The target is an Hpt domain-containing protein from Hyphomicrobiales; Hpt domains typically relay phosphoryl groups in signalling. The site is a helical surface where small and hydrophobic residues lie among charged ones and histidines.

Target sequence: MNDVPEVSTAEVAGEETFQARMTELRRRFVERTRRDADLVRTFTSRLERGEPLAGDLLRDLARTAHGLSGAAGVFGFEAISEAAHRLERRVRRLDGDVGDPRPMLATLEAELEALWARADLV

Starting binder: SDDDDEIIRAMEKIIDYLSDDDDDDDDEKLESPMEEASNILKAVISEGNNGELVEFAERLLRALDRRLERRRR

A model of the two together, with the target as the first chain:
């Protein structure tokens, strides 16, 4: 006699599962930002040492800033998104613009530090 | 639900694409999977059943459109 129908808990479990997946996507984004920060800090260090900024490095930084701006905006981290966007604009104009990217780098680094401080809260 | 899984995978694909800092990828190879994921999210927005989900899908699509627009230069 196989016979007791299972009580439906699918509706509750479905909503919990969706929110858990969104939380995981956000966590992956935060982890990725630590790798992005390594590139940003490398760029800052080269500028502090007076080393020339090769076109390849500028292109890598612009691409990283663009991706970070987009992903941060998706997760609602508007300050990070805006800081990354400003950095991208500055870096893409360096060939025809004498602007200094260091304020934009400093701003983005500060916003990422704030993100990680919040992500470490229990 | 199977539909929720499909939506999450579409979101993951777009987030991974937006997070990728490697420009070795051929834009043409990436465009078809991004179109499919994009259509899934447009359907989510059109149904409007979950406001948080809709808002997230809208943010993803805006970010994707910005990325694709730049690469067409």
């Amino acid at each position: 006699m196989n016979d007791v129908p299972e009580v439906s808990t699918a509706e509750v479990a479905g909503e919990e599962t969706f929110q858990a997946r969104m939380t995981e996507l956000r966590r992956r984004f935060v982890e990725r930002t630590r790798r992005d920060a390594d590139l940003v800090r490398t760029f800052t260090s080269r500028l502090e040492r007076g080393e020339p900024l090769a076109g390849d490095l500028l292109r890598d930084l612009a691409r990283t800033a663009h991706g970070l701006s987009g992903a941060a905006g998706v997760f609602g981290f508007e300050a990070i998104s805006e800081a990354a966007h400003r950095l991208e604009r500055r870096v893409r104009r360096l060939d025809g613009d004498v602007g200094d990217p260091r304020p934009m780098l400093a701003t983005l680094e500060a916003e990422l530090e704030a993100l990680w401080a919040r992500a470490d809260l229990v | 639900s199977d539909d929720d899984d499909e939506i999450i995978r579409a979101m993951e694909k777009i987030i991974d694409y937006l997070s990728d800092d490697d420009d070795d990828d051929d834009d043409e190879k990436l465009e078809s999977p991004m179109e499919e994921a994009s259509n899934i999210l447009k359907a989510v927005i059109s149904e409007g059943n979950n406001g948080e989900l809709v808002e997230f899908a809208e943010r993803l699509l805006r970010a994707l459109d910005r990325r694709l627009e730049r690469r067409r230069r």

All structures and binding effects here are inferred by computation, not observed. Each variant is made from, and compared with, the working design, the best so far. Residues belong to the binder unless assigned to the target.

## Variant 1

The starting binder has no reliable pose, so R9 in helix 1 has no known partner. Which way does binding move with R9E?

Prediction: Downward. The charge reversal yields no dependable pose either, leaving the decline unexplained.

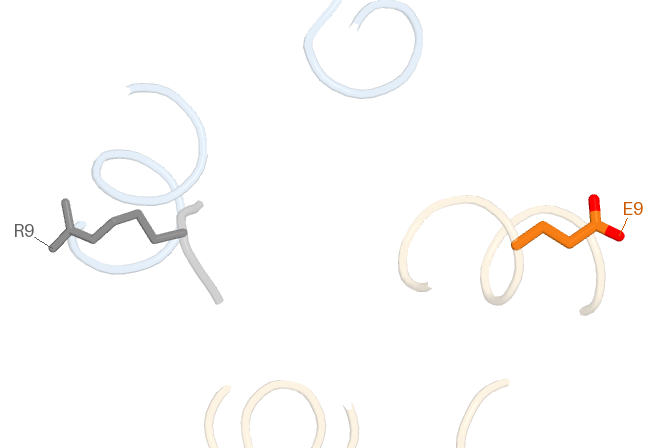
R9E, with no target residue near enough to draw; throughout, old side chains are gray, new ones orange and target residues blue. Only one of the repeated predictions is pictured each time, with dashes for its possible hydrogen bonds; the description keeps to bonds found in a majority of the models.

## Variant 2

Assume A10G/Y17F in helix 1 and L53M/E58K in helix 3 are introduced together, again without known contacts. Is binding predicted to drop?

Prediction: No, it stays about level. The placement remains uncertain, and we keep the starting binder.

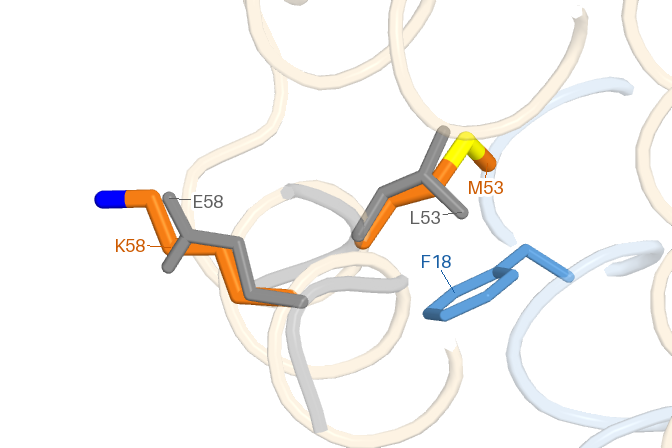
L53M and E58K, with target F18.

## Variant 3

R59 in helix 3 also lacks an established partner. What does R59Q do to binding?

Prediction: Positive. A credible pose appears, with Q59 hydrogen-bonding to the backbone of target V74 and resting against target V74 and F75. A neutral amide may suit this nonpolar patch, at least in this sequence. We carry R59Q forward.

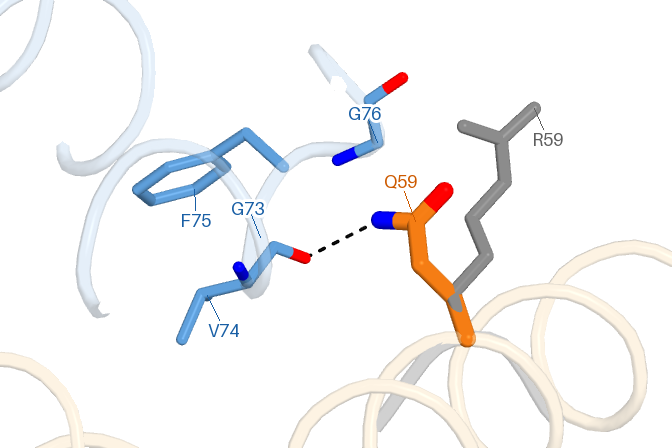
R59Q beside target G73, V74, F75 and G76.

## Variant 4

Loop residue D22 forms a salt bridge with target R63; in helix 3, E52 hydrogen-bonds to target Q19 and L60 contacts target V74. Where does D22W/E52H/L60D take binding?

Prediction: Sharply downward. The pose becomes unreliable. A charge against valine is a plausible culprit, but the three mutations cannot be separated.

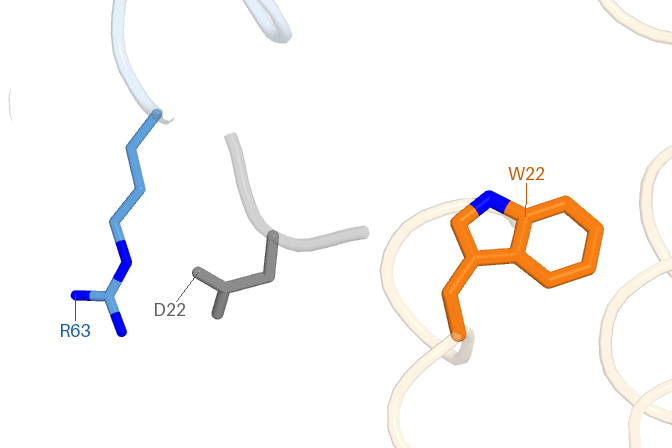
D22W with target R63.

## Variant 5

I15 in helix 1 rests on target V74. With I15Q, should we expect binding to drop?

Prediction: Yes, steeply. No trustworthy pose remains, suggesting that this position needs a hydrophobic side chain to cover the valine.

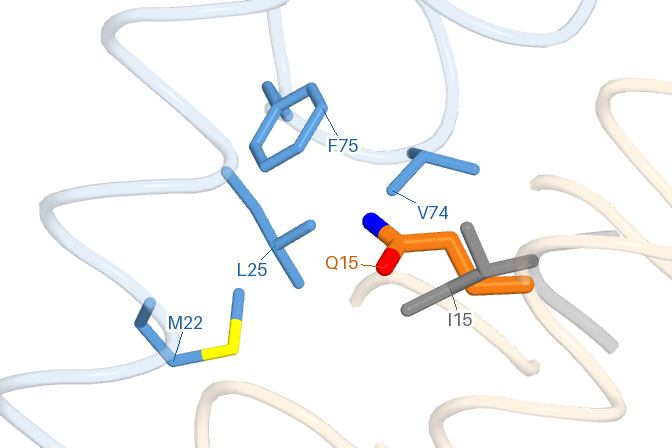
I15Q among target M22, L25, V74 and F75.

## Variant 6

R70 in helix 3 lies against target H85. What is the effect of R70H?

Prediction: Neutral. Histidine keeps that contact, and R67 now meets target H66. Either flat-ended side chain seems able to rest on the ring; R70 stays.

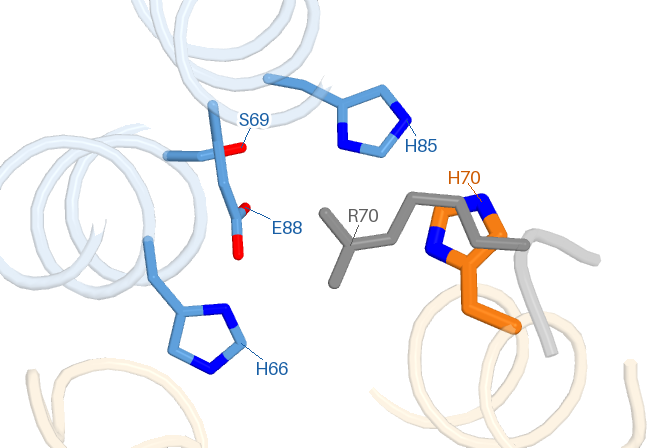
R70H with target H66, S69, H85 and E88.

## Variant 7

L18 in helix 1 covers target G70 and V74. Which direction does binding move with L18I?

Prediction: Downward. The pose is no longer dependable. Both residues are hydrophobic, so shape probably matters: isoleucine branches closer to the backbone.

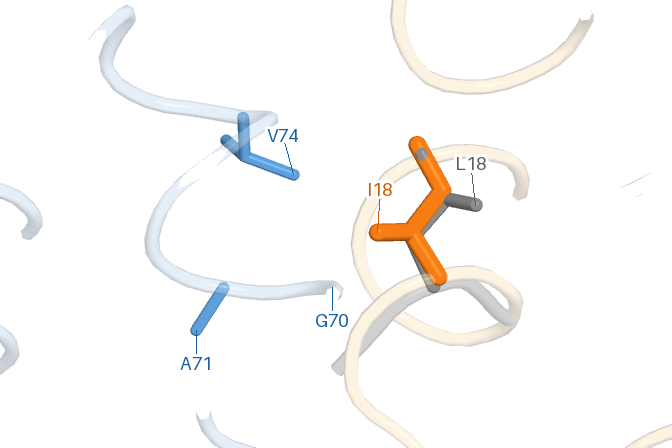
L18I with target G70, A71 and V74.

## Variant 8

D5 in helix 1 has no lasting contact, loop residue D23 touches target H66 near the like-charged target E88, and L53 meets target F18. Is D5E/D23I/L53M expected to weaken binding?

Prediction: No, binding rises. I23 nestles against target A62, R63, H66 and R92, while M53 keeps its predecessor's contact and E5 stays free. R67 and R70 gain hydrogen bonds to target H66 and S69, respectively, though D22 loses its salt bridge. Trading repulsion for packing at position 23 may explain the gain, but no variant isolates it. We adopt all three.

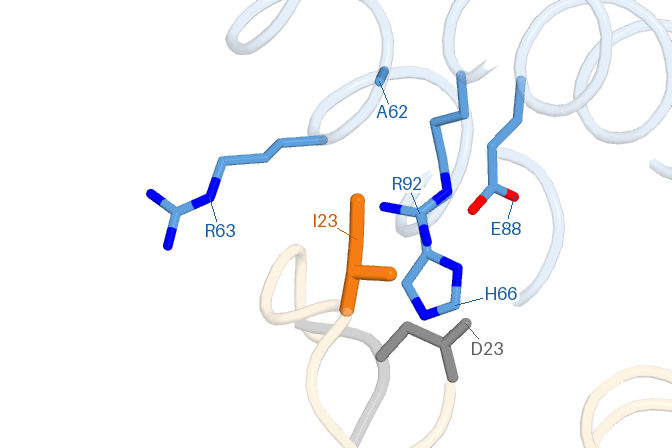
D23I among target A62, R63, H66, E88 and R92.

## Variant 9

A63 in helix 3 sits on target G73. How does A63L affect binding?

Prediction: Positive. Leucine reaches target V74 too, probably filling space beside the glycine. R66 and R70 gain hydrogen bonds to target S81 and H85, respectively, while the two gained in variant 8 disappear and L18 leaves target G70. A63L joins the working design.

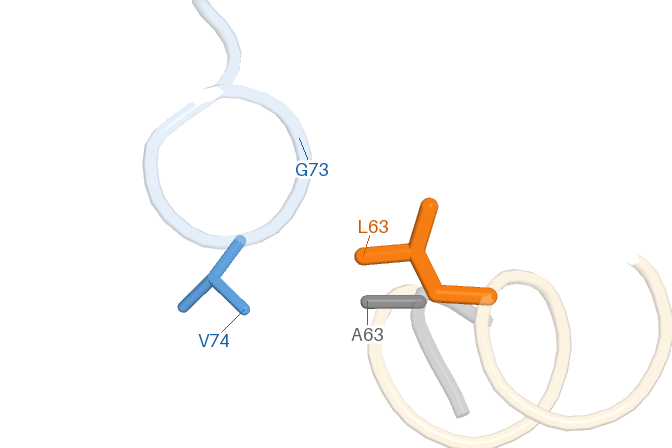
A63L over target G73 and V74.

## Variant 10

In helix 1, D4 grazes target G14, E12 pairs with target R21 and L18 contacts target V74; L63 covers target G73 and V74. Which way does D4Q/E12D/L18N/L63M move binding?

Prediction: Downward. The binder shifts: Q4 meets target F18, D12 pairs with target R28, N18 hydrogen-bonds to target R32, and M63 keeps leucine's partners. Both I15 and position 18 leave target V74, a loss the new polar contacts may not repay.

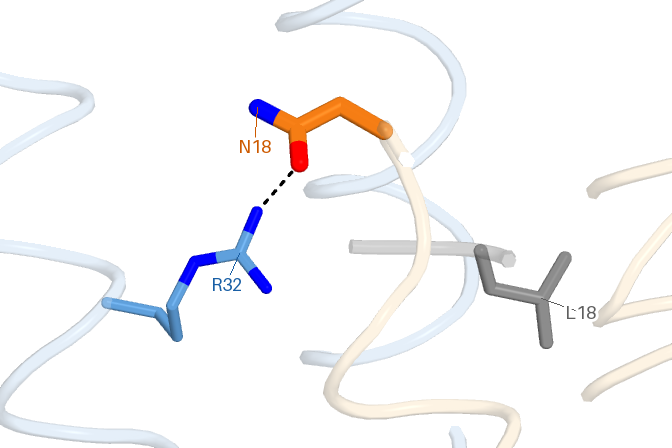
L18N with target R32.

## Variant 11

E12 pairs with target R21, and loop residue D20 brushes target H66 and G67. In helix 3, R66 bonds to target E78, S81 and E82, and R67 to target H66. Given E12D/D20G/R66K/R67Q, is binding predicted to drop?

Prediction: Yes, heavily. D12 and G20 keep similar contacts, but K66 has no stable partner and Q67 only skims target H66. The arginines' reach and multiple hydrogen-bond donors are likely missed, though neither is tested alone.

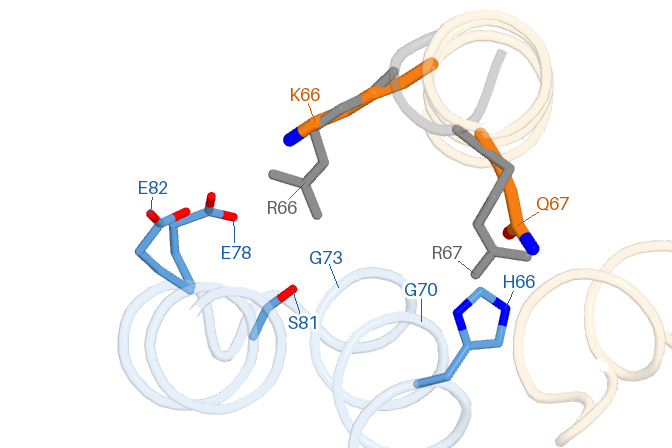
R66K and R67Q with target H66, G70, G73, E78, S81 and E82.

## Variant 12

L60 leans on target V74. What is the effect of L60I?

Prediction: Negative. Isoleucine still touches the valine, and Q59 bonds to its backbone, but R66 loses target S81. The different branching may nudge helix 3.

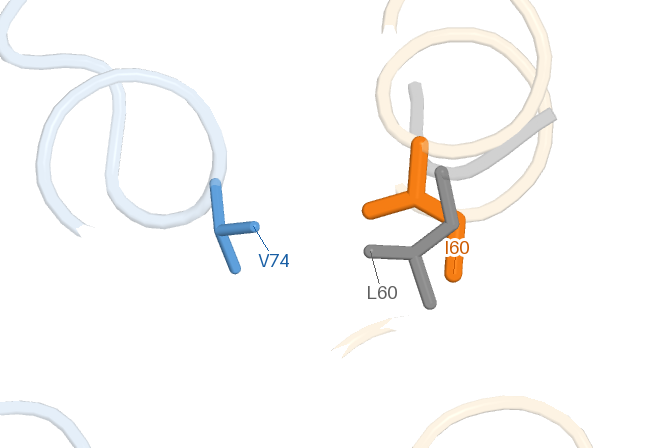
L60I against target V74.

## Variant 13

Q59 now hydrogen-bonds to the backbone of target G73. Where does binding go with the reversal Q59R?

Prediction: Nowhere; it stays about flat. Arginine contacts target V74 and bonds to its backbone. Glutamine's earlier advantage apparently depends on the surrounding sequence; we retain it.

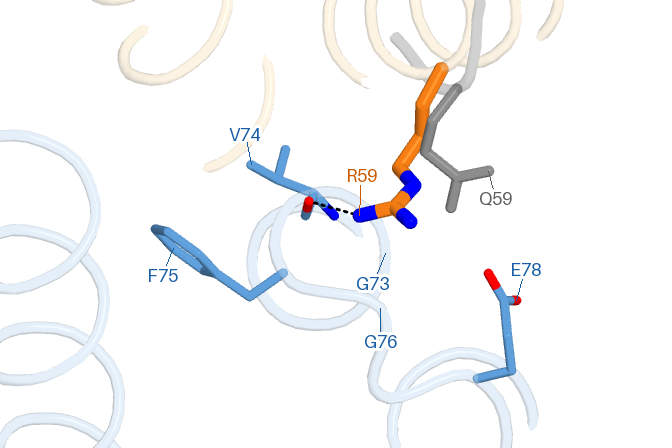
Q59R with target G73, V74, F75, G76 and E78.

## Variant 14

In the loop, D20 brushes target H66 and G67, D21 pairs with target R32 and touches target R63, and D22 is unengaged. R71 in helix 3 grazes target H66. Do we expect D20S/D21G/D22N/R71K to lower binding?

Prediction: No, binding rises. The new loop residues make only glancing contacts around target H66, K71 makes none that last, and the salt bridge is gone. The contacts do not explain the gain, though less crowded negative charge might. All four are kept.

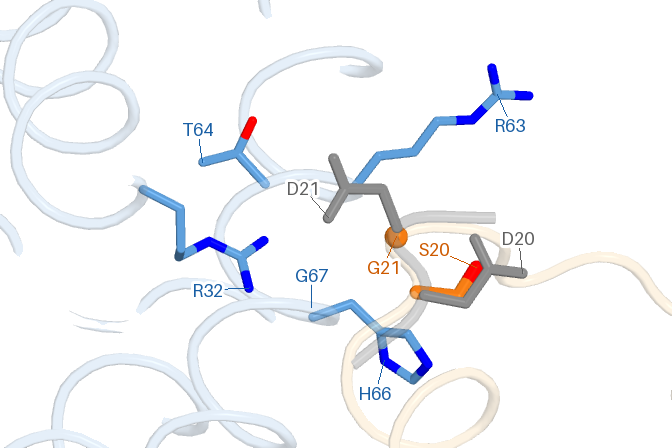
D20S and D21G near target R32, R63, T64, H66 and G67.

## Variant 15

E69 in helix 3 has no regular partner. What does E69R do?

Prediction: Neutral. Arginine finds none either, which probably makes the charge unimportant. E69 stays.

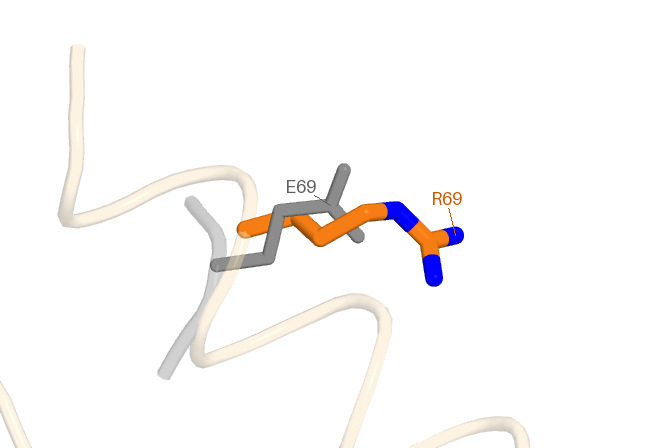
E69R, with no target residue close enough to show.

## Variant 16

L18 and L63 share target V74, with L63 also on target G73, while R70 bonds to target E82 and H85. Which direction does binding take with L18N/L63F/R70Y?

Prediction: Far downward. The pose shifts: N18 merely skims the target, F63 lies on target G70 and G73, and Y70 is unengaged. F56 also leaves target V74. Losing both valine packing and arginine bonds probably hurts, but blame cannot be divided.

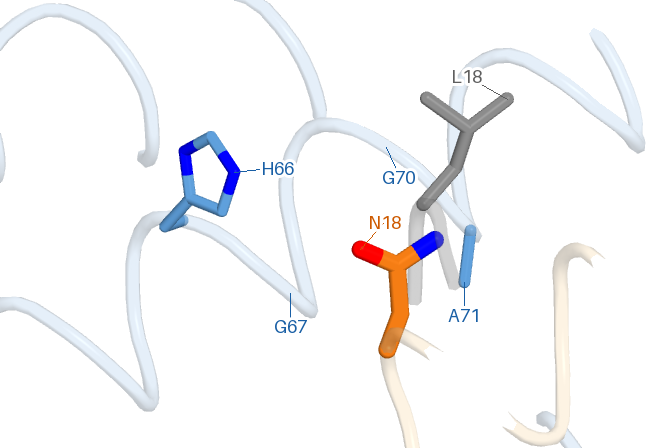
L18N with target H66, G67, G70 and A71.

## Variant 17

K42 in helix 2 makes no persistent contact. Assuming K42S, is binding predicted to fall?

Prediction: No, it holds level. Serine likewise appears to lie outside the interface, and we keep K42.

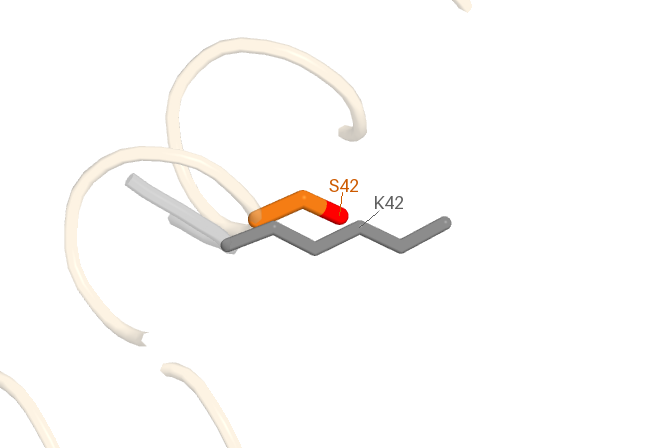
K42S, with no target residue in drawing range.

## Variant 18

D26, also in helix 2, has no steady partner. What is the effect of D26T?

Prediction: Neutral. Threonine gains none, so this charge seems dispensable. The working design is unchanged.

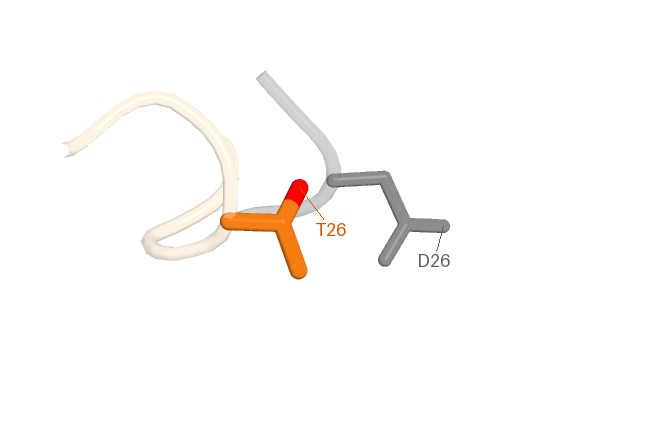
D26T, with no target residue nearby to draw.

## Variant 19

D3 in helix 1 is unengaged, loop residue N50 grazes target E15, and E52 hydrogen-bonds to target Q19. Which way does D3T/N50T/E52N move binding?

Prediction: Neither way. The threonines make no lasting contact, and N52 only brushes target E15, F18 and Q19. The lost hydrogen bond seems to matter little, and the working design stands.

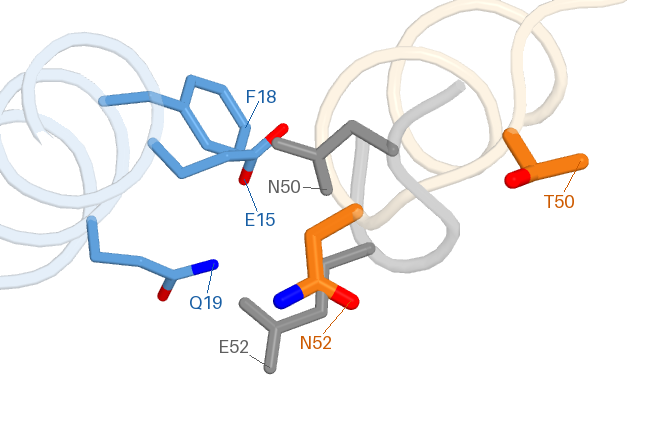
N50T and E52N with target E15, F18 and Q19.

## What the target wants

The best design is variant 14, carrying D5E/D20S/D21G/D22N/D23I/L53M/R59Q/A63L/R71K. Its interface is confidently modelled, and its predicted binding is far better than the starting binder's.

Final binder: SDDDEEIIRAMEKIIDYLSSGNIDDDDEKLESPMEEASNILKAVISEGNNGEMVEFAEQLLRLLDRRLERKRR

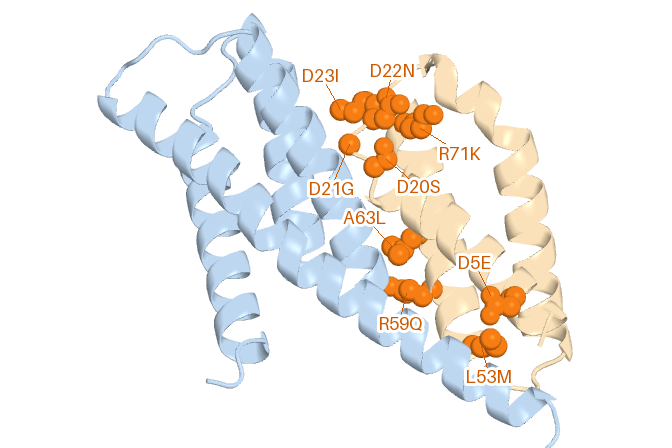
The final complex, with the target pale blue, the binder pale orange and side chains changed from the start as orange spheres.

Above all, the predictions favor hydrophobic cover for target V74, supplied by I15, L18, F56, L60 and L63. Shape counts: leucine outperforms isoleucine at 18 and 60, and alanine at 63. I8, M11, M53 and F56 make a second nonpolar patch around target F18, while I23 fits beside target H66.

Around these patches, the models favor long, charged side chains: R66 for target E78 and S81, R67 for target H66, R70 for target E82 and H85, and E12 for target R21. Histidine is tolerated at 70 in an earlier design, and either glutamine or arginine can bond to the target backbone from 59 in a later one. The loop fares better in variants with fewer aspartates, while 26, 42 and 69 accept the changes tried.

The predictions argue against polar replacements for the hydrophobic residues around target V74, against branching near the backbone at 18 and 60, and, less certainly, against replacing R66 and R67 together.